# Fitting a nanobody to the B5 domain of phenylalanine–tRNA ligase

We began with a nanobody of 113 residues that had no reliably predicted way of sitting on its target. That target was the B5 domain of the phenylalanine–tRNA ligase beta subunit from Thermosynechococcus vestitus.

Starting nanobody: DVQLQASGGGSVQAGGSLRLSCVASQNVDTFMITGWYRQVPGSQRERVALIINDFKDYAGSVEGRFTISRDNAKNSIYLQMNNLKPEDSAVYYCRALYGQYYWGQGTQVTVSS

Target: PLERTLTLRLEQVHRLLGAVVSEAEDSDEPAYLDPETVEELLSRLGFHLSRQETLEDELVVWSVTVPPYRFRDIEREVDLIEEIARLYGYDRFEE

Backbone model:
Amino acid sequence: PLERTLTLRLEQVHRLLGAVVSEAEDSDEPAYLDPETVEELLSRLGFHLSRQETLEDELVVWSVTVPPYRFRDIEREVDLIEEIARLYGYDRFEE
Amino acid sequence: DVQLQASGGGSVQAGGSLRLSCVASQNVDTFMITGWYRQVPGSQRERVALIINDFKDYAGSVEGRFTISRDNAKNSIYLQMNNLKPEDSAVYYCRALYGQYYWGQGTQVTVSS
Repeated sequence: PLERTLTLRLEQVHRLLGAVVSEAEDSDEPAYLDPETVEELLSRLGFHLSRQETLEDELVVWSVTVPPYRFRDIEREVDLIEEIARLYGYDRFEE
Repeated sequence: DVQLQASGGGSVQAGGSLRLSCVASQNVDTFMITGWYRQVPGSQRERVALIINDFKDYAGSVEGRFTISRDNAKNSIYLQMNNLKPEDSAVYYCRALYGQYYWGQGTQVTVSS
């Protein structure tokens, strides 16, 4: 194929990777990766992300274009999530 | 540095089972990502199974036959392989992410028809 497009759901990023360490230590509520951070991280790796239209404002879903040189290792949503975890840094997530 | 030692490979007839073990030099709960990969000579390594935190994922070719798991008490990551097929023959490697990726040495699995 000339091009591969995958669906990436922010809720899956949050579900698999969990909360991040908060800068504001005066809150007990967990913080999660925001969509702008996901976009920045993946764009640095050569992916092109465009947000899909959704009926709910808090529901963020992207169409992610995978460059051909990444076809062998980026086949599914979980592969993108692994890249996010790797680039963001494992020690920046809470348990 | 993290050290990983894979074992449990061997020869088995088609339809049989094997359990691979990967013993880590530290508590496996400290790894955000762990996985099993396999490689046939002349080919690239392919991911067979993956754990991200509590989420497990498998290659389509092994779905329903292989199970990845962790045992924190034994600092171990396992791959239970059931209903083995000749195409599962490969060298199997474990991998873990802790700041950077670390690989175990390979363990050979040979499935005869």

Every structure and binding effect here was computed, and none was measured. Residues are numbered sequentially along each chain, with no antibody numbering scheme. Each mutant was built on and compared with the best design so far, which we'll call the template.

## 1. F31K

F31K, in the binding loop CDR1, was predicted to bind better and became the template. The nanobody now had a defined pose, with its K31 lying against target Y90 and hydrogen-bonding to the backbone of target Y90 and F93. Lysine offers something phenylalanine cannot: a flexible chain whose tip donates hydrogen bonds to carbonyl oxygens. That probably suited this spot, where a target helix gives way to a loop.

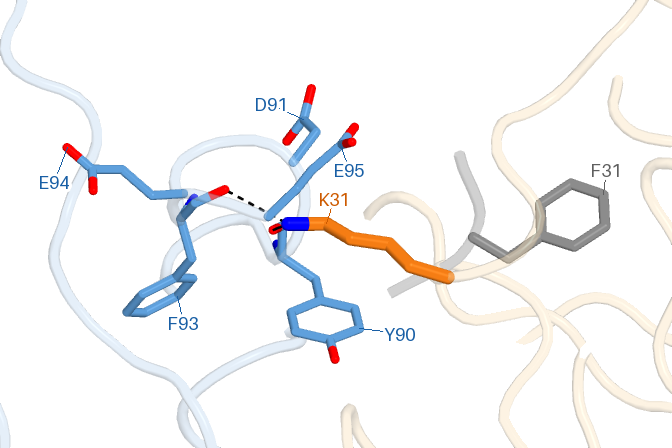
F31K beside target Y90, D91, F93, E94 and E95, with the old side chain gray, the new one orange and target residues blue. The close-ups each come from a single predicted structure, whose polar contacts are dashed; a bond that most other predictions lack is treated as absent in the text.

## 2. I52G/L97I

I52G/L97I ranked far worse, so we kept the template. There, binder I52 in CDR2 had rested on target L16, and binder L97 in CDR3 on target A85, R86 and Y90. The mutant could not be placed reliably. Glycine removes a side chain, while isoleucine moves a branch nearer the backbone, and either could have spoiled the fit against these helical residues.

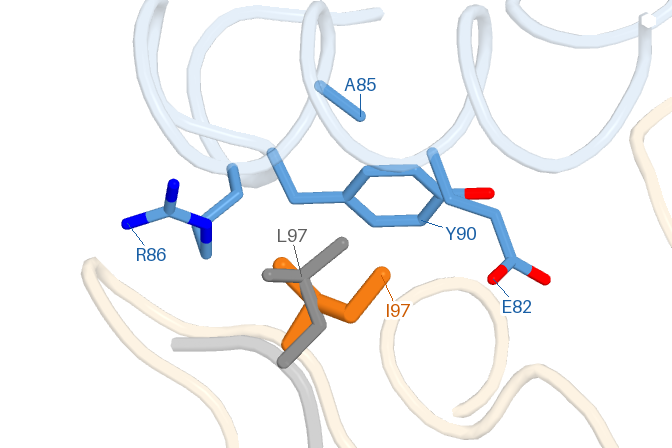
L97I with target E82, A85, R86 and Y90.

## 3. K31F/M32L

Predicted binding was reduced by K31F/M32L, and neither change was kept. Binder M32 had touched target Y90 and D91, next to the backbone hydrogen bonds made by binder K31. With phenylalanine back, the pose was uncertain again, as at the start. Losing the lysine is a plausible explanation, although we cannot separate it from M32L.

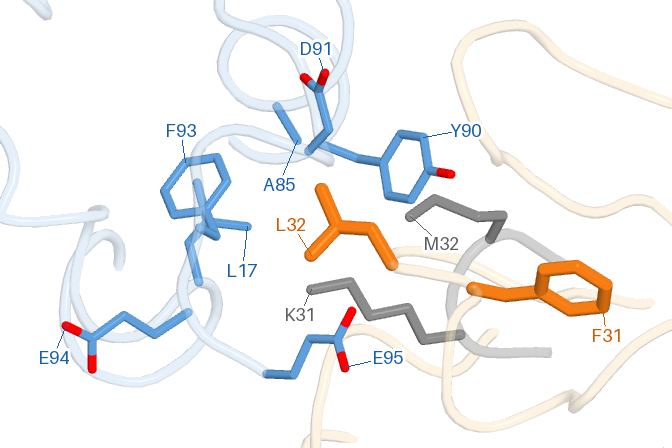
K31F/M32L with target L17, A85, Y90, D91, F93, E94 and E95.

## 4. L50F/F55Y/R95T

The calculation strongly disfavored L50F/F55Y/R95T, and the template stood. Binder L50 had contacted target V78, binder F55 had covered target L16 and V78, and binder R95 had formed a salt bridge with target E82. No dependable pose remained. A short, neutral threonine cannot replace that salt bridge, but with three changes together, none could be singled out.

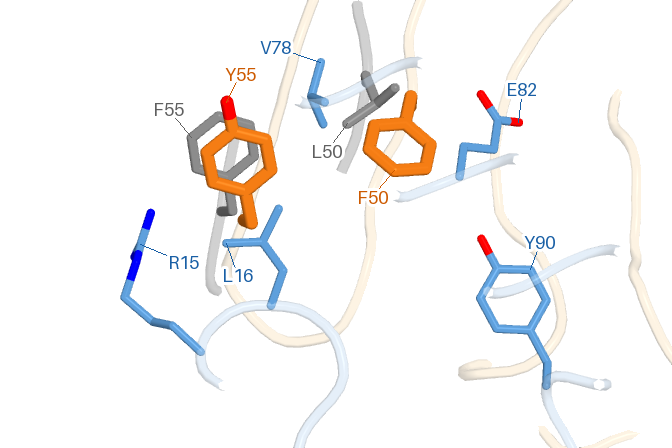
L50F/F55Y near target R15, L16, V78, E82 and Y90.

## 5. K31F/M32Q/L97F

K31F/M32Q/L97F was predicted to bind worse and was dropped. All three original side chains had gathered around target Y90, and their replacements left the nanobody's position unresolved. Once again, the lysine that reached the target backbone was gone. A more polar residue at binder position 32 or a bulkier one at 97 may also have mattered.

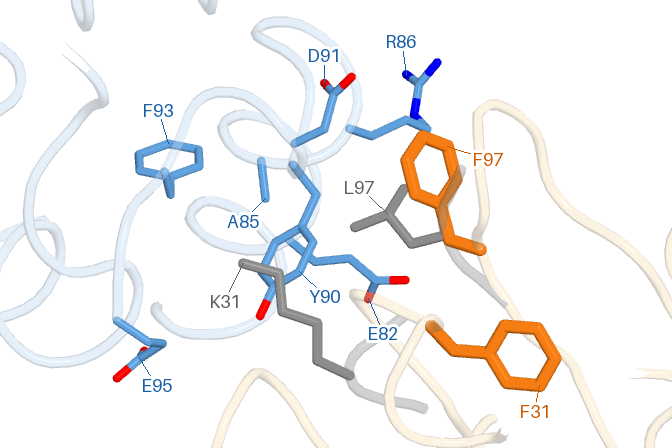
K31F/L97F with target E82, A85, R86, Y90, D91, F93 and E95.

## 6. Y98L/G99R

Y98L/G99R ranked far better and became the template. Previously, binder Y98 had only grazed target D91, and binder G99 had hardly reached target R86. Now both new CDR3 side chains pressed against target D91, and the arginine formed a salt bridge with it.

CDR1 adjusted too. Binder K31 gained a hydrogen bond to the backbone of target E94, and binder I33 met target E82 and Y90, while binder M32 and T34 lost contacts. The new charge pair is an attractive explanation, but the gain belonged to both changes together.

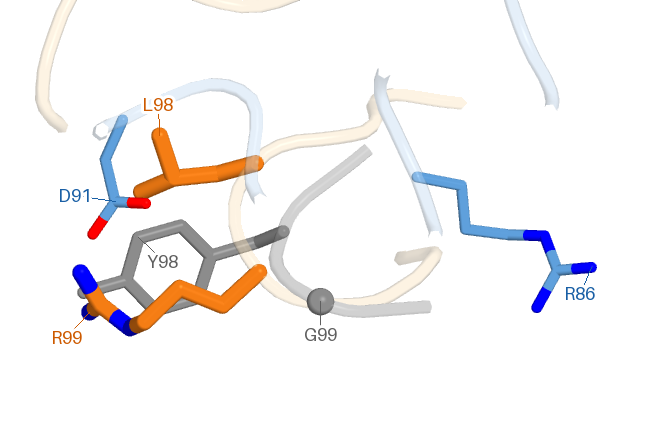
Y98L/G99R beside target R86 and D91.

## 7. K31L/L97F

With K31L/L97F, predicted binding was sharply reduced, so the template stayed. Binder K31 had run along target Y90, F93 and E95 and hydrogen-bonded to the backbone of target F93 and E94. Leucine made no lasting contact there. Binder F97 still met target R86, but binder I52 lost target L16, and binder L98 lost target D91. The result fitted a need for lysine's polar tip, though the larger ring may have contributed.

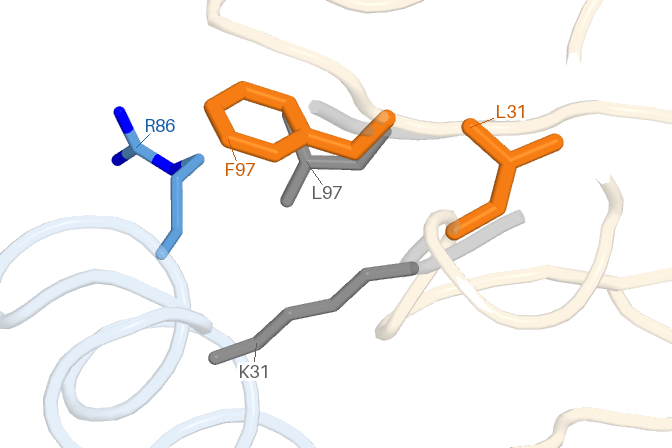
K31L/L97F with target R86, the old binder laid onto the new pose.

## 8. I33Y/R99T/Y101E

I33Y/R99T/Y101E was computed to be highly unfavorable and was discarded. In the template, binder I33 lay against target E82 and Y90, binder R99 paired with target D91, and binder Y101 leaned on target R86. The mutant had no trustworthy pose. Crowding at position 33, loss of the salt bridge and loss of the ring at 101 were all possible causes.

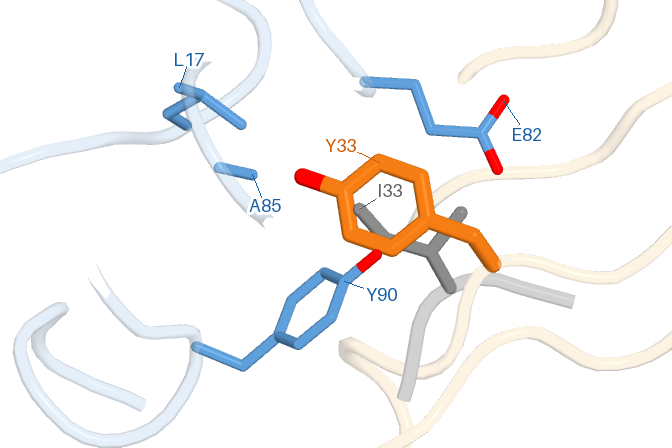
I33Y among target L17, E82, A85 and Y90.

## 9. F55I/Y58F/R99S

F55I/Y58F/R99S ranked far below the template, which we retained. Binder F55 had covered target L16 and V78, whereas binder Y58 had only brushed target R76. Serine could not reproduce the salt bridge from binder R99 to target D91, and isoleucine offered less surface than the ring it replaced. Either loss might explain why no clear pose emerged.

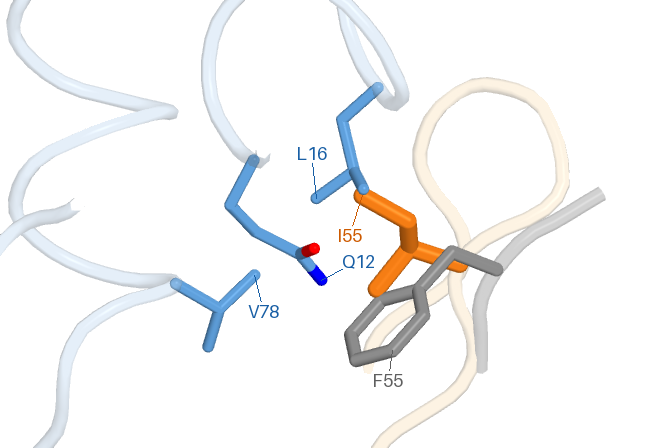
F55I with target Q12, L16 and V78, the mutant laid onto the template's pose.

## 10. N53V/F55Y/L97W

N53V/F55Y/L97W was predicted to bind much worse and went no further. Binder N53 had skimmed target R15, L16 and Y90, binder F55 had sat on target L16 and V78, and binder L97 on target R86. Tryptophan may have been too large for that last site, but without a reliable pose or separate changes, this remained a guess.

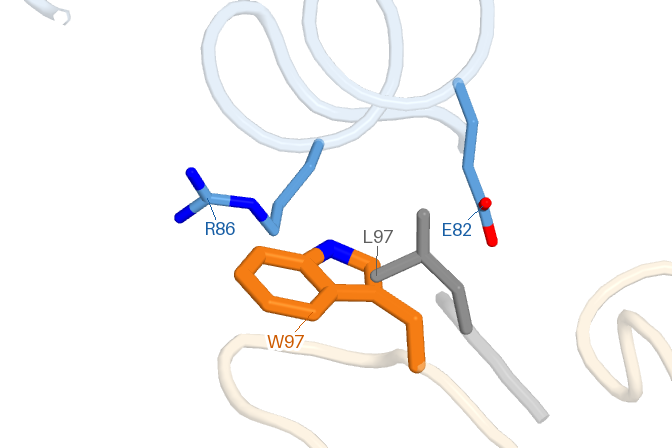
L97W with target E82 and R86, the mutant laid onto the template's pose.

## 11. L97M/L98D

L97M/L98D was strongly disfavored by the calculation, leaving the template in place. The neighboring leucines had contacted target R86 and D91, respectively, and without them the binding arrangement was uncertain. Aspartate at binder position 98 would bring a negative charge toward target D91, so repulsion seemed plausible. The more flexible methionine could have carried its own cost.

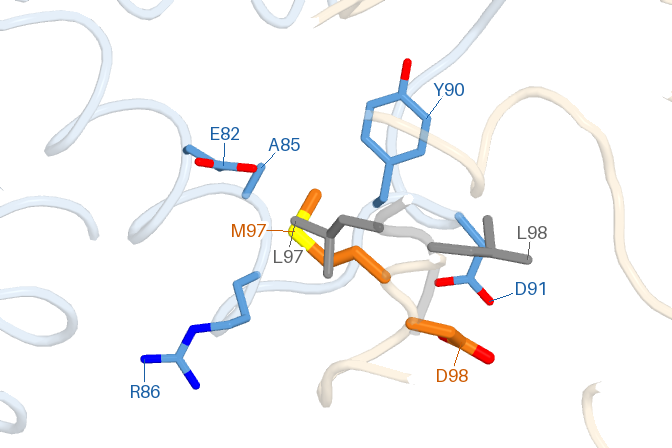
L97M/L98D near target E82, A85, R86, Y90 and D91.

## 12. L97M/Y101H

Predicted binding was greatly reduced for L97M/Y101H, and we set it aside. Binder L97 and Y101 had both rested against target R86, and the mutant found no convincing placement. Remember that arginine has a hydrocarbon stem and a flat head, good surfaces for leucine and tyrosine to lie on. Altering both partners may have loosened that fit.

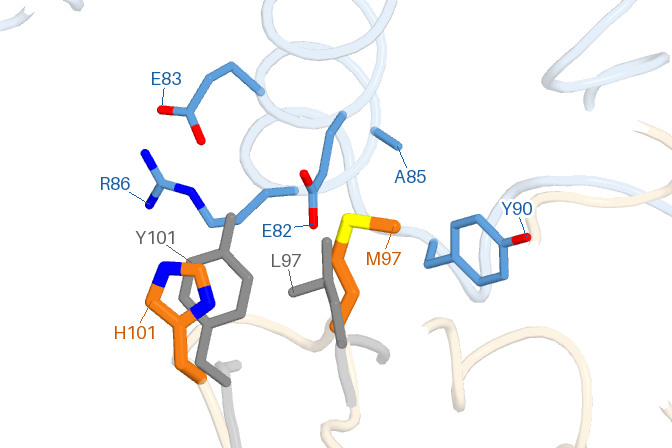
L97M/Y101H with target E82, E83, A85, R86 and Y90.

## 13. Y58D

Y58D ranked far worse and was not kept. Here we can assign the effect to a single change, yet the contacts do not explain it: binder Y58 had scarcely reached target R76, and still the pose became uncertain. Perhaps the tyrosine supported the nanobody's own structure around CDR2 in a way that a small, charged aspartate could not.

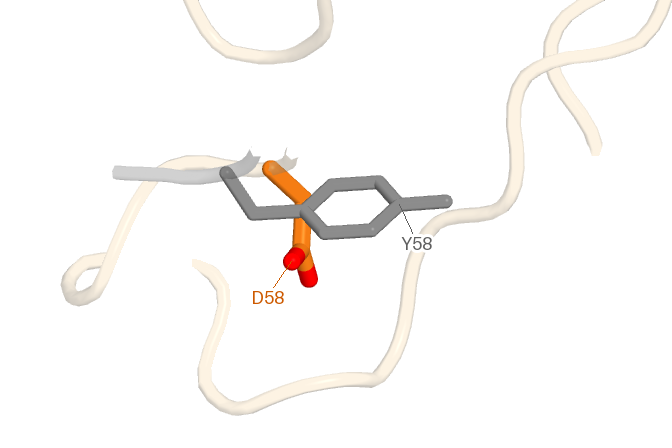
Y58D, with no target residue close enough to be drawn.

## 14. D29S/F55Y

D29S/F55Y was favored by the calculation and became the template. Neither aspartate nor serine at binder position 29 held a steady target contact, and binder Y55 covered target L16 and V78 as phenylalanine had. Elsewhere, binder T34 and I52 engaged target E82 and binder M32 met target D91, while binder I33 and D57 lost contacts.

Removing a negative charge may have helped against this acidic surface, though the changes were not separated. We also learned that F55Y, present in two disfavored mutants, could be accommodated in different company.

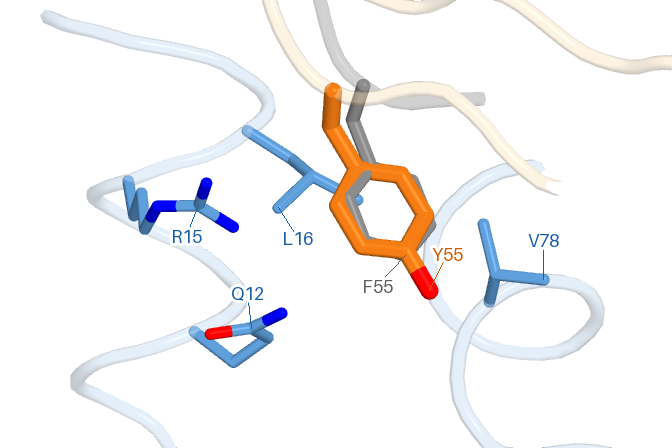
F55Y beside target Q12, R15, L16 and V78.

## 15. M32A/T34V/N53K

Predicted binding was improved by M32A/T34V/N53K, and all three changes entered the template. Curiously, each position lost contact. Binder M32 had lain on target Y90 and D91, but alanine only grazed Y90. Binder V34 gave up threonine's hydrogen bond to target E82. Binder K53 merely brushed target R15 and L16, without asparagine's hydrogen bond to the R15 backbone.

Among other shifts, binder K31 lost its hydrogen bond to target E94 but gained packing on target F93 and a salt bridge with target E95. The benefit may therefore have been indirect, through a resettling of CDR1.

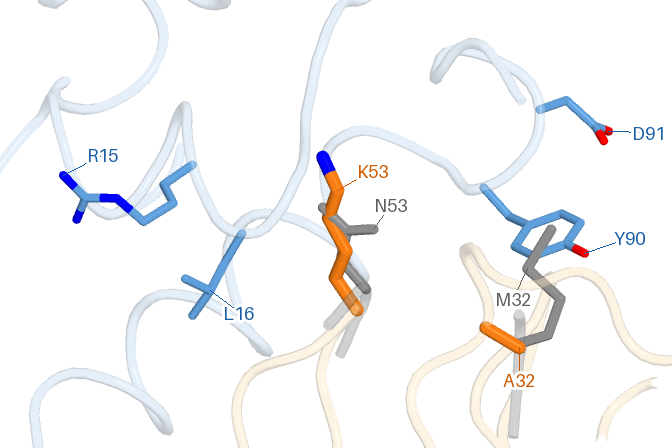
M32A/N53K with target R15, L16, Y90 and D91.

## 16. I52W/L98Y

I52W/L98Y was computed to be very unfavorable, so the template held. Binder I52 had fitted against target L16 and V78, and binder L98 by now rested on target Y90. With large aromatic rings at both positions, the nanobody could not be positioned with confidence. Crowding was a reasonable suspicion, particularly for tryptophan, since earlier templates had held a pose with tyrosine at 98.

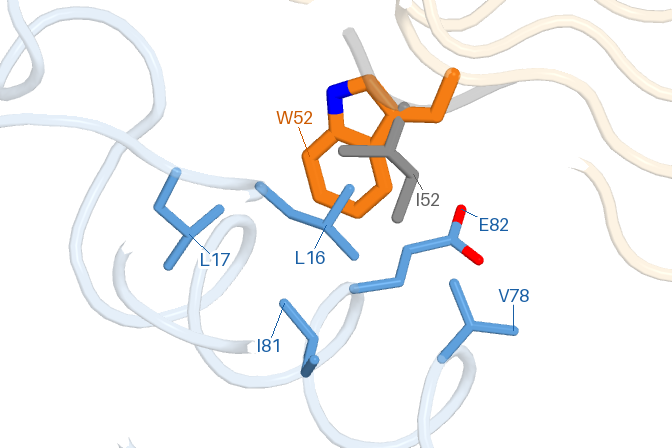
I52W among target L16, L17, V78, I81 and E82.

## 17. R95H/R99T/Y101E

R95H/R99T/Y101E ranked worse and was not adopted. Binder H95 lost arginine's salt bridge to target E82, and binder T99 touched target D91 without the former charge pairing. Binder E101 gained a salt bridge with target R86 but gave up tyrosine's hydrogen bond and packing with target E82. Binder S29 and K31 also lost contacts with target E95 and Y90, respectively. Apparently the new charge pair could not repay those losses.

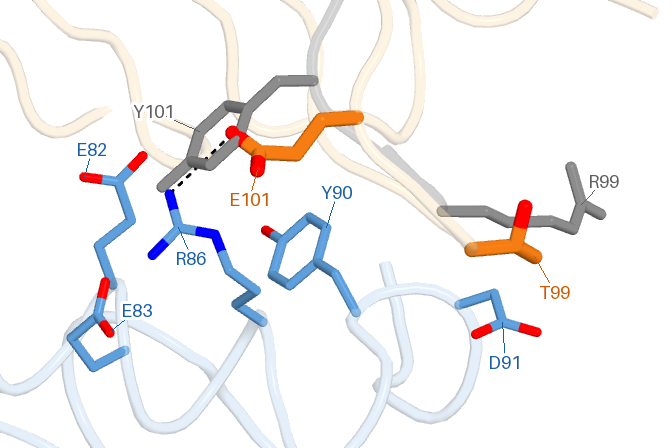
R99T/Y101E with target E82, E83, R86, Y90 and D91.

## The resulting design

The best design overall was mutant 15, which carried D29S/F31K/M32A/T34V/N53K/F55Y/Y98L/G99R. It ranked far better than the start, and its interface was predicted with confidence.

Final nanobody: DVQLQASGGGSVQAGGSLRLSCVASQNVSTKAIVGWYRQVPGSQRERVALIIKDYKDYAGSVEGRFTISRDNAKNSIYLQMNNLKPEDSAVYYCRALLRQYYWGQGTQVTVSS

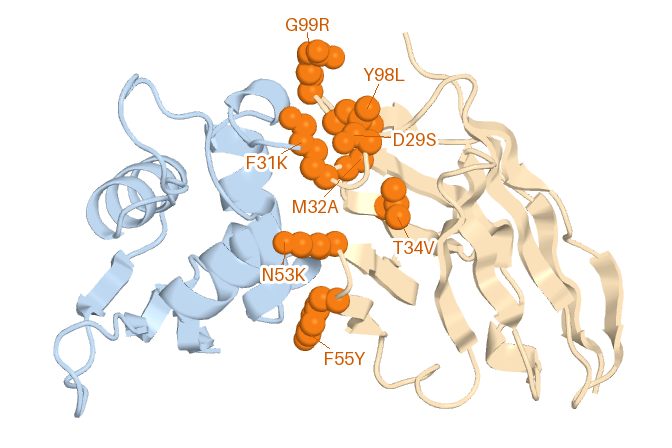
The whole final complex, with the target pale blue, the binder pale orange and side chains that differ from the start as orange spheres.

So what did this target want from a binder? First, the predictions favored lysine at binder position 31, reaching the backbone of target Y90 and F93 and the charge of target E95. This was the only gain traced to a single change.

Second, they favored complementary charges. Binder R99 paired with target D91, binder R95 with target E82, and binder D57 with target R76. The nanobody's framework joined in, with its R47 pairing with target D79, despite the like charge of target R76 nearby, and its Q44 hydrogen-bonding to target R72.

Third, they favored nonpolar side chains of the right size. Binder L50, I52 and an aromatic ring at 55 covered the patch formed by target L16 and V78. Binder L97 and Y101 lay against target R86, and binder L98 against target Y90.

The predictions argued against a hydrophobic residue at binder position 31 and aspartate at 58. Less certainly, because those changes came in combinations, they also disfavored removing the arginines at 95 and 99, replacing I52, L97 or Y101, and putting an acid at 98. Their overall preference was for long, positive side chains facing the target's acids and exposed backbone, with closely fitted nonpolar packing in between.